Researcher: The target is a ChsH2 rubredoxin-like zinc ribbon domain-containing protein from Nitrososphaerota.

Target sequence: MNFESELAQGKFFIPECTVCEKIVWPPAEFCNNCMGTVSLKKGDFMGKILEYSVHNEAYFCIVEIENTFRIMAKISEKPHIGQDVKISKCGINNGNYFFQVN

Starting nanobody: EVQLVESGGGLVQPGGSLRLSCTASGMFFAIIAMGWYRQAPGNQRELAATIESFGSTDYADSVKGRFTISRDKNTVYLQMNSLKPEDTAVYYCHLFPFGESVKSYDYWGQGTQVTVSS

This is the structural model for those sequences.
Amino acid sequence: MNFESELAQGKFFIPECTVCEKIVWPPAEFCNNCMGTVSLKKGDFMGKILEYSVHNEAYFCIVEIENTFRIMAKISEKPHIGQDVKISKCGINNGNYFFQVN
Amino acid sequence: EVQLVESGGGLVQPGGSLRLSCTASGMFFAIIAMGWYRQAPGNQRELAATIESFGSTDYADSVKGRFTISRDKNTVYLQMNSLKPEDTAVYYCHLFPFGESVKSYDYWGQGTQVTVSS
């Protein structure tokens, strides 16, 4: 399992325990619930905007992915709370994860 | 509560270099932007450099090509090269976090003195 390697290539896969099937966030090699091995799950994951903020005319939002974990993402148009979104772009910039949603 | 811890100021000769650092800690979900502002005696506080969480940077014209802002997680750095006497100022760390409310606040460090003189 190499979450950061895939993220750096723009691929967003969710770490999931192979034993208990729980999502593991932050990404880790082993599940902190059952110590099972974690693997990356490919899918079309659902996100929901919980909050947003404006800085220099850009919109930043807290997005809840699969009702399980939260990320900060950028969005091009003014969002609304509760809006359904999907990851449109992702990667690593200067050691920090970045996400865009639409 | 949010805290900003600055370091790296001091006295340096013209043409020299300094590296400022500032670490943010406290209760916030994420950092939208961090940066450095400076205030020389008799002047208003002005932007030196900022870095947005997704990598976009902005620099005052007076420092372009000489200063480089970078970030590693909650720590922002300002590499200051080819320093001139007019760079003498108090340099303030700036943080614009994303909180748990819809409203974000500006946070400022206590400032670190940079003095460029012969």

Modeller: All structures and binding outcomes here are computed predictions, so experiments might show something different.

Researcher: The first round is F29I/F96L, numbering each chain sequentially. Binder F29 in CDR1 rests against target I62, R70 and I71, and F96 in CDR3 against target H55. Does the variant hold on any differently?

Modeller: Yes, it is predicted to lose hold, so the starting design remains the baseline. Binder L96 still meets target H55, but I29 keeps only target I62. The pose shifts, adding hydrogen bonds from the binder's backbone that apparently cannot compensate for the missing rings.

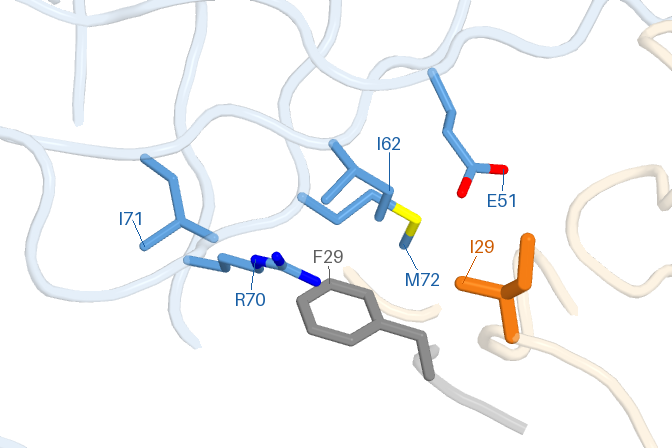
F29I is shown with the old side chain gray, the new one orange, and target E51, I62, R70, I71 and M72 blue. Only one of the repeated predictions is pictured each time, with dashes for its possible hydrogen bonds; the text goes by what most predictions agree on, which may be fewer bonds.

Researcher: Binder E52 in CDR2 touches target F60 and forms a salt bridge with target K74, while V102 in CDR3 grazes target E51. In what direction, if any, would E52D/V102F move binding?

Modeller: Upward, in the prediction, and this becomes the baseline. Binder D52 keeps target F60 but loses the bridge, while F102 lies against target E51, I62 and R70. That broader packing may drive the gain, though neither mutation is tested alone.

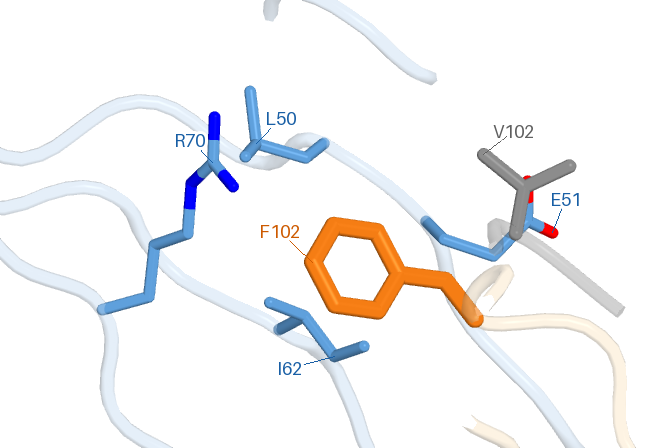
V102F is shown near target L50, E51, I62 and R70, with the old binder laid onto the new pose.

Researcher: Binder I31 in CDR1 brushes target M72, and S104 in CDR3 hydrogen-bonds to target S53. What does I31L/S104R do to affinity?

Modeller: It sharply reduces predicted affinity. Binder L31 stays marginal, and R104 touches target S53 without the hydrogen bond. Arginine may be too long to make that close polar contact.

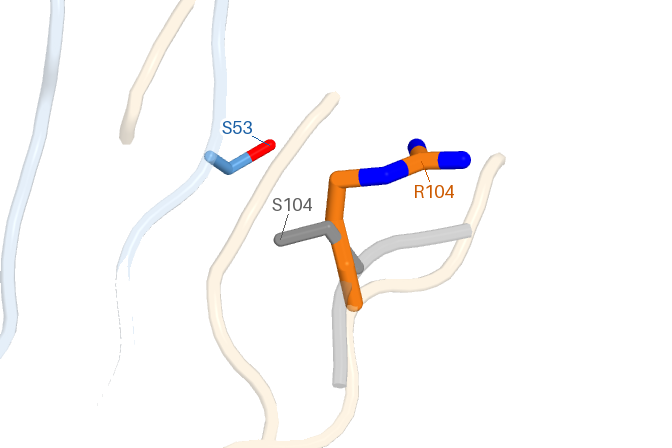
S104R is shown beside target S53.

Researcher: Binder F96 leans on target H55, and K103 in CDR3 just reaches target E51. Does F96A/K103R bind more tightly than the baseline?

Modeller: No, it is predicted to bind far less tightly. No reliable pose emerges, so blaming the lost ring at binder position 96 is only a guess.

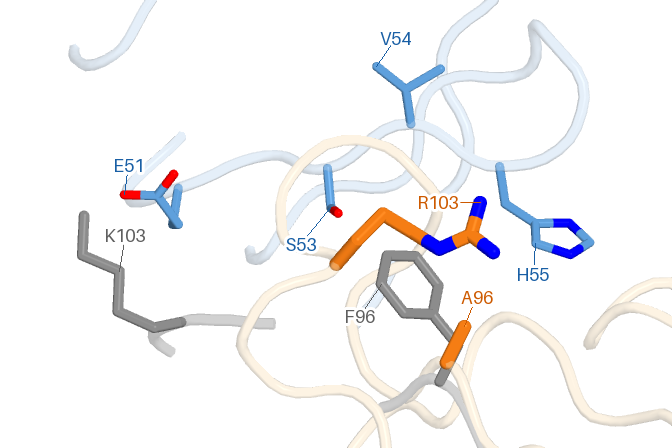
F96A/K103R is laid onto the earlier pose near target E51, S53, V54 and H55.

Researcher: In CDR2, binder F54 contacts target F60, K74, F98, F99 and Q100, with a backbone hydrogen bond to target N93, and D58 skims target N56. Binder S104 bonds to target S53. Is F54S/D58N/S104D harmful or helpful?

Modeller: Neither, apparently: predicted binding is about the same, and the baseline stays. Binder S54 sheds most of the packing but keeps the backbone bond, and both touches and hydrogen-bonds to target K74. Binder D52 gains a salt bridge to that lysine, N58 stays peripheral, and D104 bonds to and presses against target S53. Polar gains plausibly offset the lost ring.

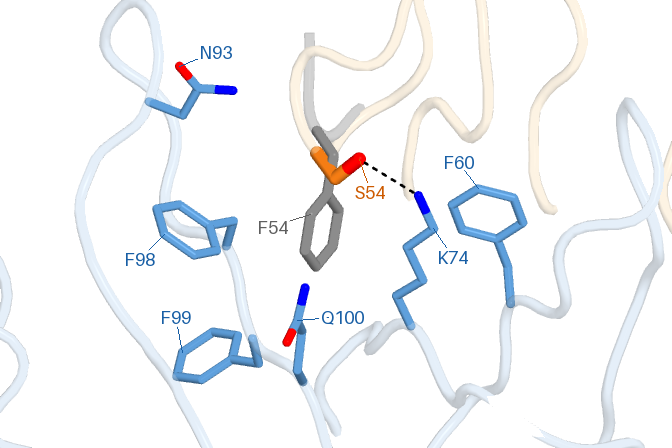
F54S is shown among target F60, K74, N93, F98, F99 and Q100.

Researcher: Binder F29 covers target I62, R70 and I71, while F102 covers target E51, I62 and R70. Is binding gained or reduced with F29I/F102S?

Modeller: Greatly reduced, as modelled. Binder I29 retains only target I62, and S102 hardly reaches target E51 and Y52. Removing both rings probably leaves their shared patch poorly covered.

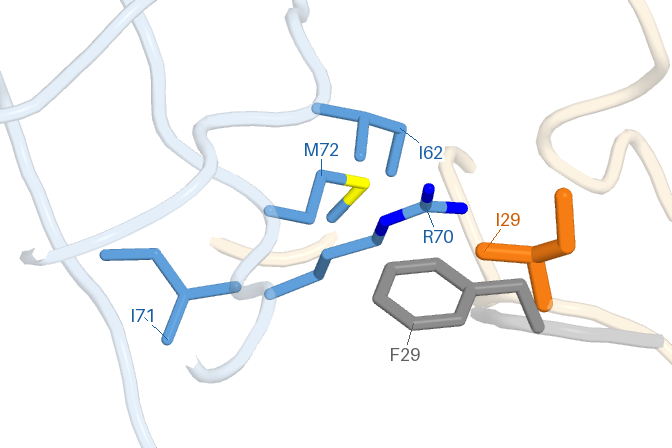
F29I is shown beside target I62, R70, I71 and M72.

Researcher: In CDR2, binder T50 grazes target H55 and N56, D52 meets target F60, and G55 brushes target N93. With T50N/D52E/G55F, does the binder hold on differently?

Modeller: Yes, its predicted hold weakens. Binder N50 stays marginal, E52 restores the bridge to target K74, and F55 meets target N93 and F98. However, binder F54 loses its backbone bond to target N93, which may outweigh those additions.

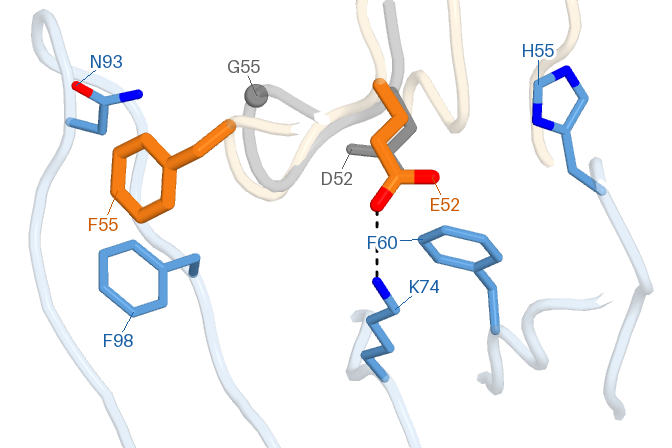
D52E/G55F is shown with target H55, F60, K74, N93 and F98.

Researcher: Binder I31 and G55 only skim target M72 and N93, respectively. Which way would I31E/G55L move binding?

Modeller: Steeply downward, by prediction. Binder E31 stays marginal and L55 finds no lasting contact. The pose shifts, separating binder A30 from target M72 and breaking the backbone bond to target N93. The loops may need glycine's flexibility at 55, a nonpolar residue at 31, or both.

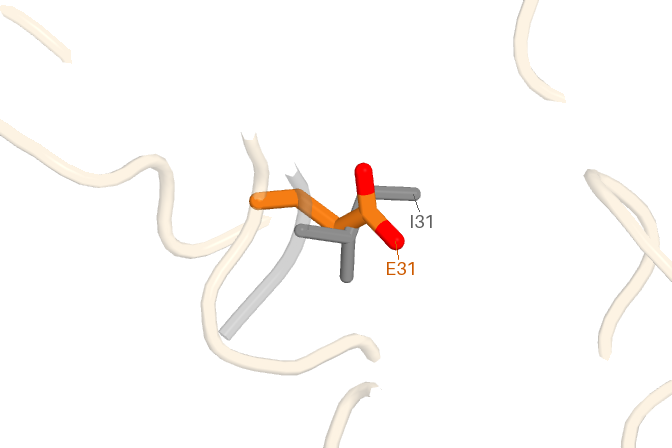
I31E is shown with no target residue close enough to draw.

Researcher: Binder D52 touches target F60, G55 grazes target N93, and F96 meets target H55. What does D52Y/G55Y/F96Q do to affinity?

Modeller: Computed affinity falls a long way, with no dependable pose. Two tyrosines might crowd CDR2, but there are no contacts to confirm it.

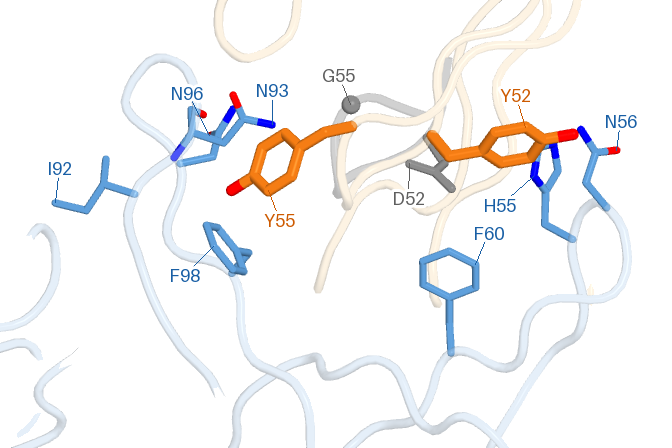
G55Y/D52Y is laid onto the earlier pose near target H55, N56, F60, N93 and F98.

Researcher: Binder F98 in CDR3 nestles among target Y52, S53, F60, C61, I62 and M72, and F102 lies on target E51, I62 and R70. Does F98V/F102L bind more tightly than the baseline?

Modeller: No, much less tightly, the predictions say. Binder V98 keeps only target I62, and L102 only target E51. The smaller side chains seem unable to fill the same space, despite being hydrophobic.

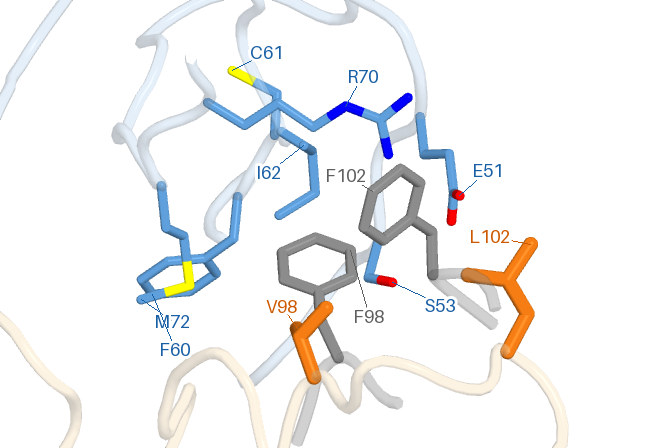
F98V/F102L is shown with target E51, S53, F60, C61, I62, R70 and M72.

Researcher: Binder I31 brushes target M72, and binder S53 in CDR2 lightly touches target F60, M72 and N93. Is I31V/S53T harmful or helpful?

Modeller: Harmful to predicted binding. Binder T53 settles against target F60 and M72, but neighbouring F54 trades target F99 and Q100 for A73. These contacts don't clearly explain the decline.

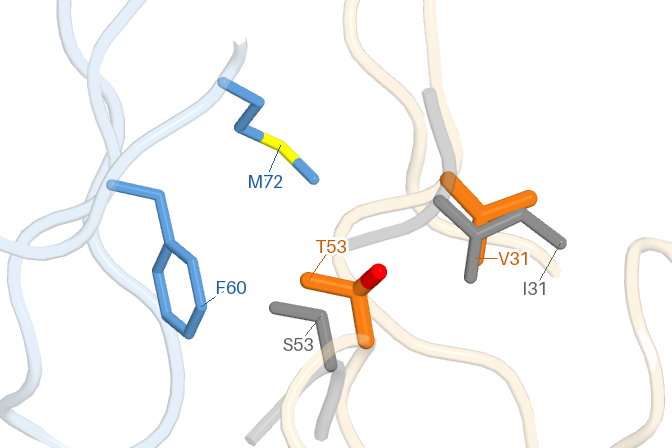
S53T/I31V is shown near target F60 and M72.

Researcher: Binder T50 skims target H55 and N56, and K103 skims target E51. Is binding gained or reduced with T50R/K103L?

Modeller: Reduced, as computed. Binder R50 touches and hydrogen-bonds to target N56, but L103 has no stable contact and F54 loses target Q100. Removing a positive charge near target E51 may contribute.

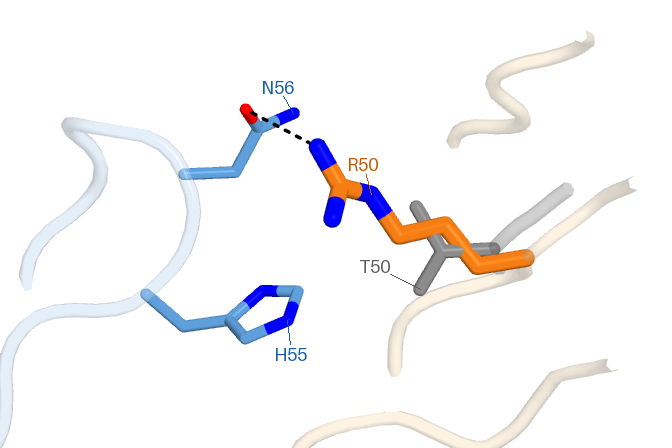
T50R is shown beside target H55 and N56.

Researcher: Binder F29 sits on target I62, R70 and I71, and S104 bonds to target S53. Does swapping in F29L/S104R change the binder's hold?

Modeller: Yes, it is expected to hold far more weakly. Binder L29 loses steady contact and R104 only grazes target S53, although F102 picks up target L50. Both the lost ring and the lost hydrogen bond could matter, echoing earlier rounds.

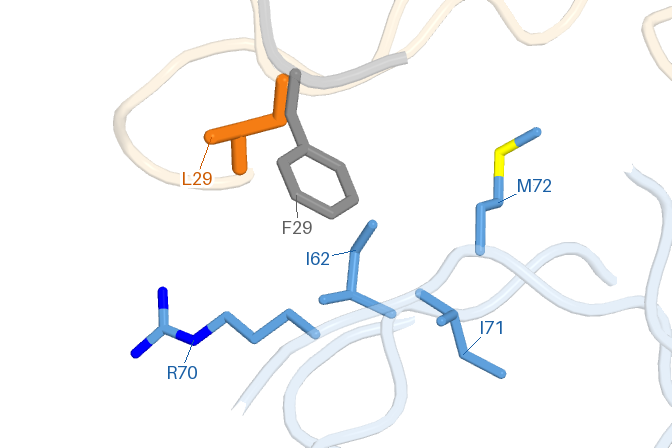
F29L is shown with target I62, R70, I71 and M72.

Researcher: Binder A33 in CDR1 abuts target H55, and binder S53 brushes target F60, M72 and N93. In what direction would A33Y/S53F move binding?

Modeller: Far downward, in the model. Binder Y33 reaches target H55 and F60, and F53 meets target M72. But the pose moves, pulling binder F29 off target R70 and I71, and A30 off target M72. The added bulk probably displaces CDR1.

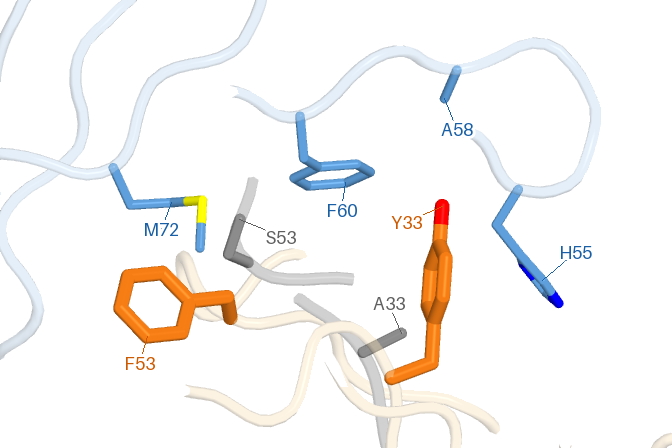
A33Y/S53F is shown with target H55, A58, F60 and M72.

Researcher: Binder A30 in CDR1 touches target M72, while P97 in CDR3 has no consistent target contact. What does A30V/P97V do to affinity?

Modeller: It raises predicted affinity, and both mutations join the baseline. Binder V30 still meets target M72, and V97 stays out of contact. Among other small gains and losses, binder D52 bridges to target K74 and F54 regains target M72 and A73. Valine might fit the methionine better, or removing proline might relax CDR3; this round cannot separate the two.

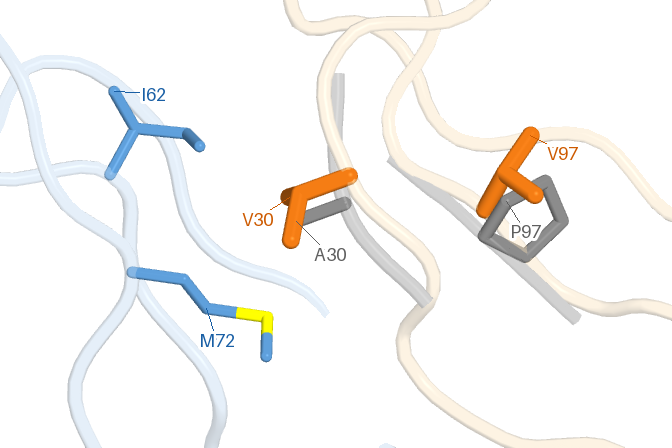
A30V/P97V is shown near target I62 and M72.

Researcher: Binder F54 now contacts target F60, M72, A73, K74 and F98, with its backbone bond to target N93. Binder D58 rests on target N56, and S104 bonds to target S53. Does F54S/D58N/S104D bind more tightly than this baseline?

Modeller: Yes, more tightly by prediction, so it becomes the baseline. Binder S54 hydrogen-bonds to target K74, touches target K74 and F98, and keeps the backbone bond. Binder D104 bonds to and rests on target S53, N58 loosens, and D52 loses its bridge. Binder T50 switches its hydrogen bond from target H55 to N56, and framework R71 and K73 engage target N94. These same mutations were neutral before A30V/P97V, so their value depends on context, perhaps through those framework contacts.

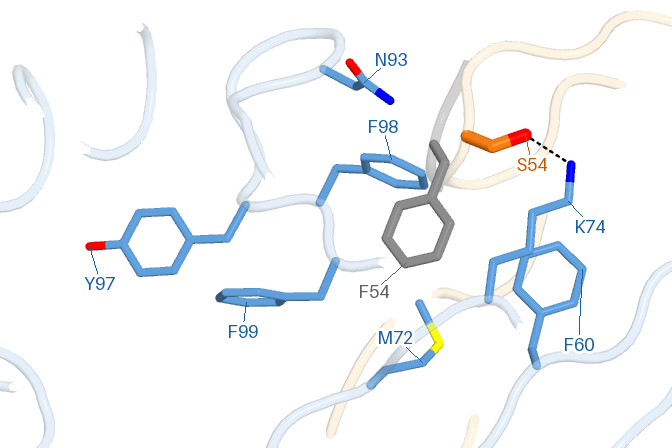
F54S is shown among target F60, M72, K74, N93, Y97, F98 and F99.

Researcher: Binder F29 contacts target I62, R70 and I71, D52 meets target F60, and S54 engages target K74, N93 and F98. Is F29Y/D52L/S54T harmful or helpful?

Modeller: Very harmful, the predictions suggest. Without a trustworthy pose, there are no contacts to show which mutation is responsible.

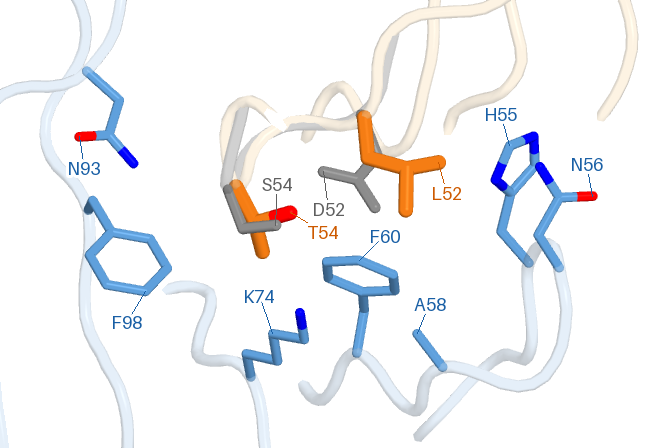
S54T/D52L is laid onto the earlier pose near target H55, F60, K74, N93 and F98.

Researcher: Binder V30 touches target M72, and binder F98 sits among target Y52, S53, F60, C61, I62 and M72. Is binding gained or reduced with V30Y/F98I?

Modeller: Reduced, as modelled. Binder I98 keeps only target S53 and I62. Binder Y30 spreads over target I62, I71 and M72, while F29 loses target I62 and R70. The tyrosine may replace some lost packing while crowding its neighbour.

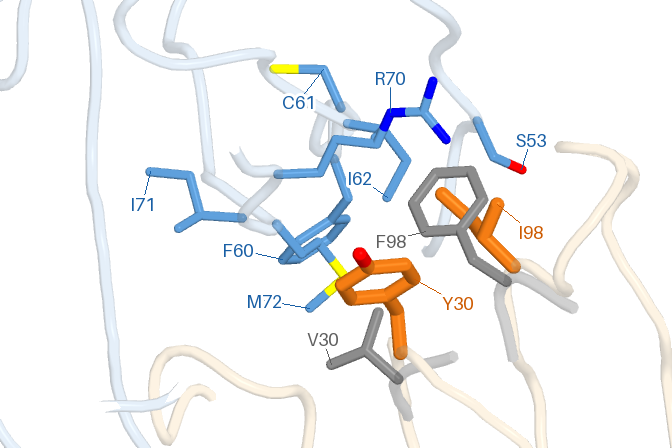
F98I/V30Y is shown with target S53, F60, C61, I62, R70, I71 and M72.

Researcher: Binder S56 in CDR2 grazes target K74, and binder F98 occupies that same site around target F60 and I62. With S56Y/F98I, does the binder hold on differently?

Modeller: Yes, its predicted hold is much weaker, with no reliable pose. Losing binder F98 is a plausible cause, though S56Y may contribute.

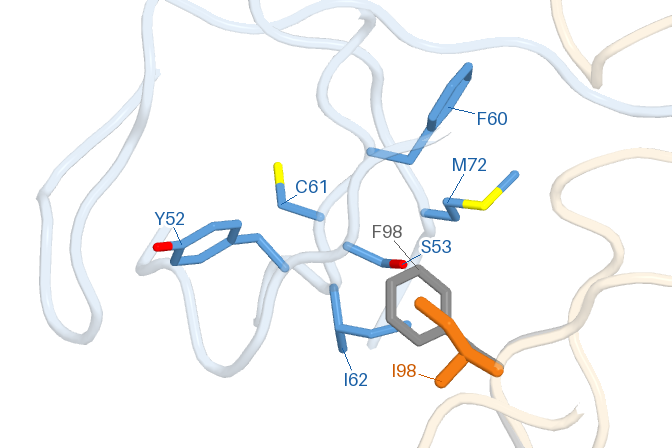
F98I is laid onto the earlier pose near target Y52, S53, F60, C61, I62 and M72.

Researcher: Which design comes out best overall?

Modeller: The one carrying E52D/V102F, A30V/P97V and F54S/D58N/S104D. It is predicted to bind far better than the start, with a confidently modelled interface.

Final sequence: EVQLVESGGGLVQPGGSLRLSCTASGMFFVIIAMGWYRQAPGNQRELAATIDSSGSTNYADSVKGRFTISRDKNTVYLQMNSLKPEDTAVYYCHLFVFGESFKDYDYWGQGTQVTVSS

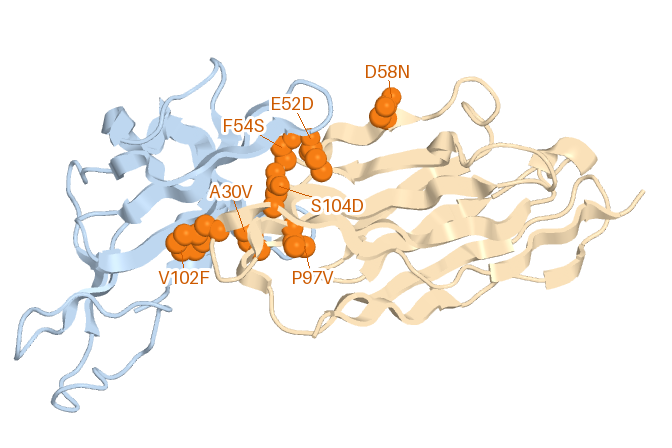
The final complex is shown with the target pale blue, the binder pale orange, and side chains that differ from the start as orange spheres.

Researcher: What does this target want from a binder?

Modeller: Since the mutations come in groups, each position's role is an inference. The predictions favor phenylalanines at binder 29, 98 and 102, surrounding target I62, and another at binder 96 against target H55. Beside them, they favor compact nonpolar residues: binder V30 on target M72, accompanied by binder V97, and A33 on target H55.

Elsewhere they favor short polar side chains: binder T50 at target N56, D52 at target F60, S54 at target K74, and D104 at target S53. Backbone bonds to target N93, N94 and N96 complete the interface, partly through the binder's framework.

They disfavor shrinking those phenylalanines, placing arginine at binder 104, or adding bulk at binder 33, 53 and 55, where new contacts tend to come at the expense of existing ones.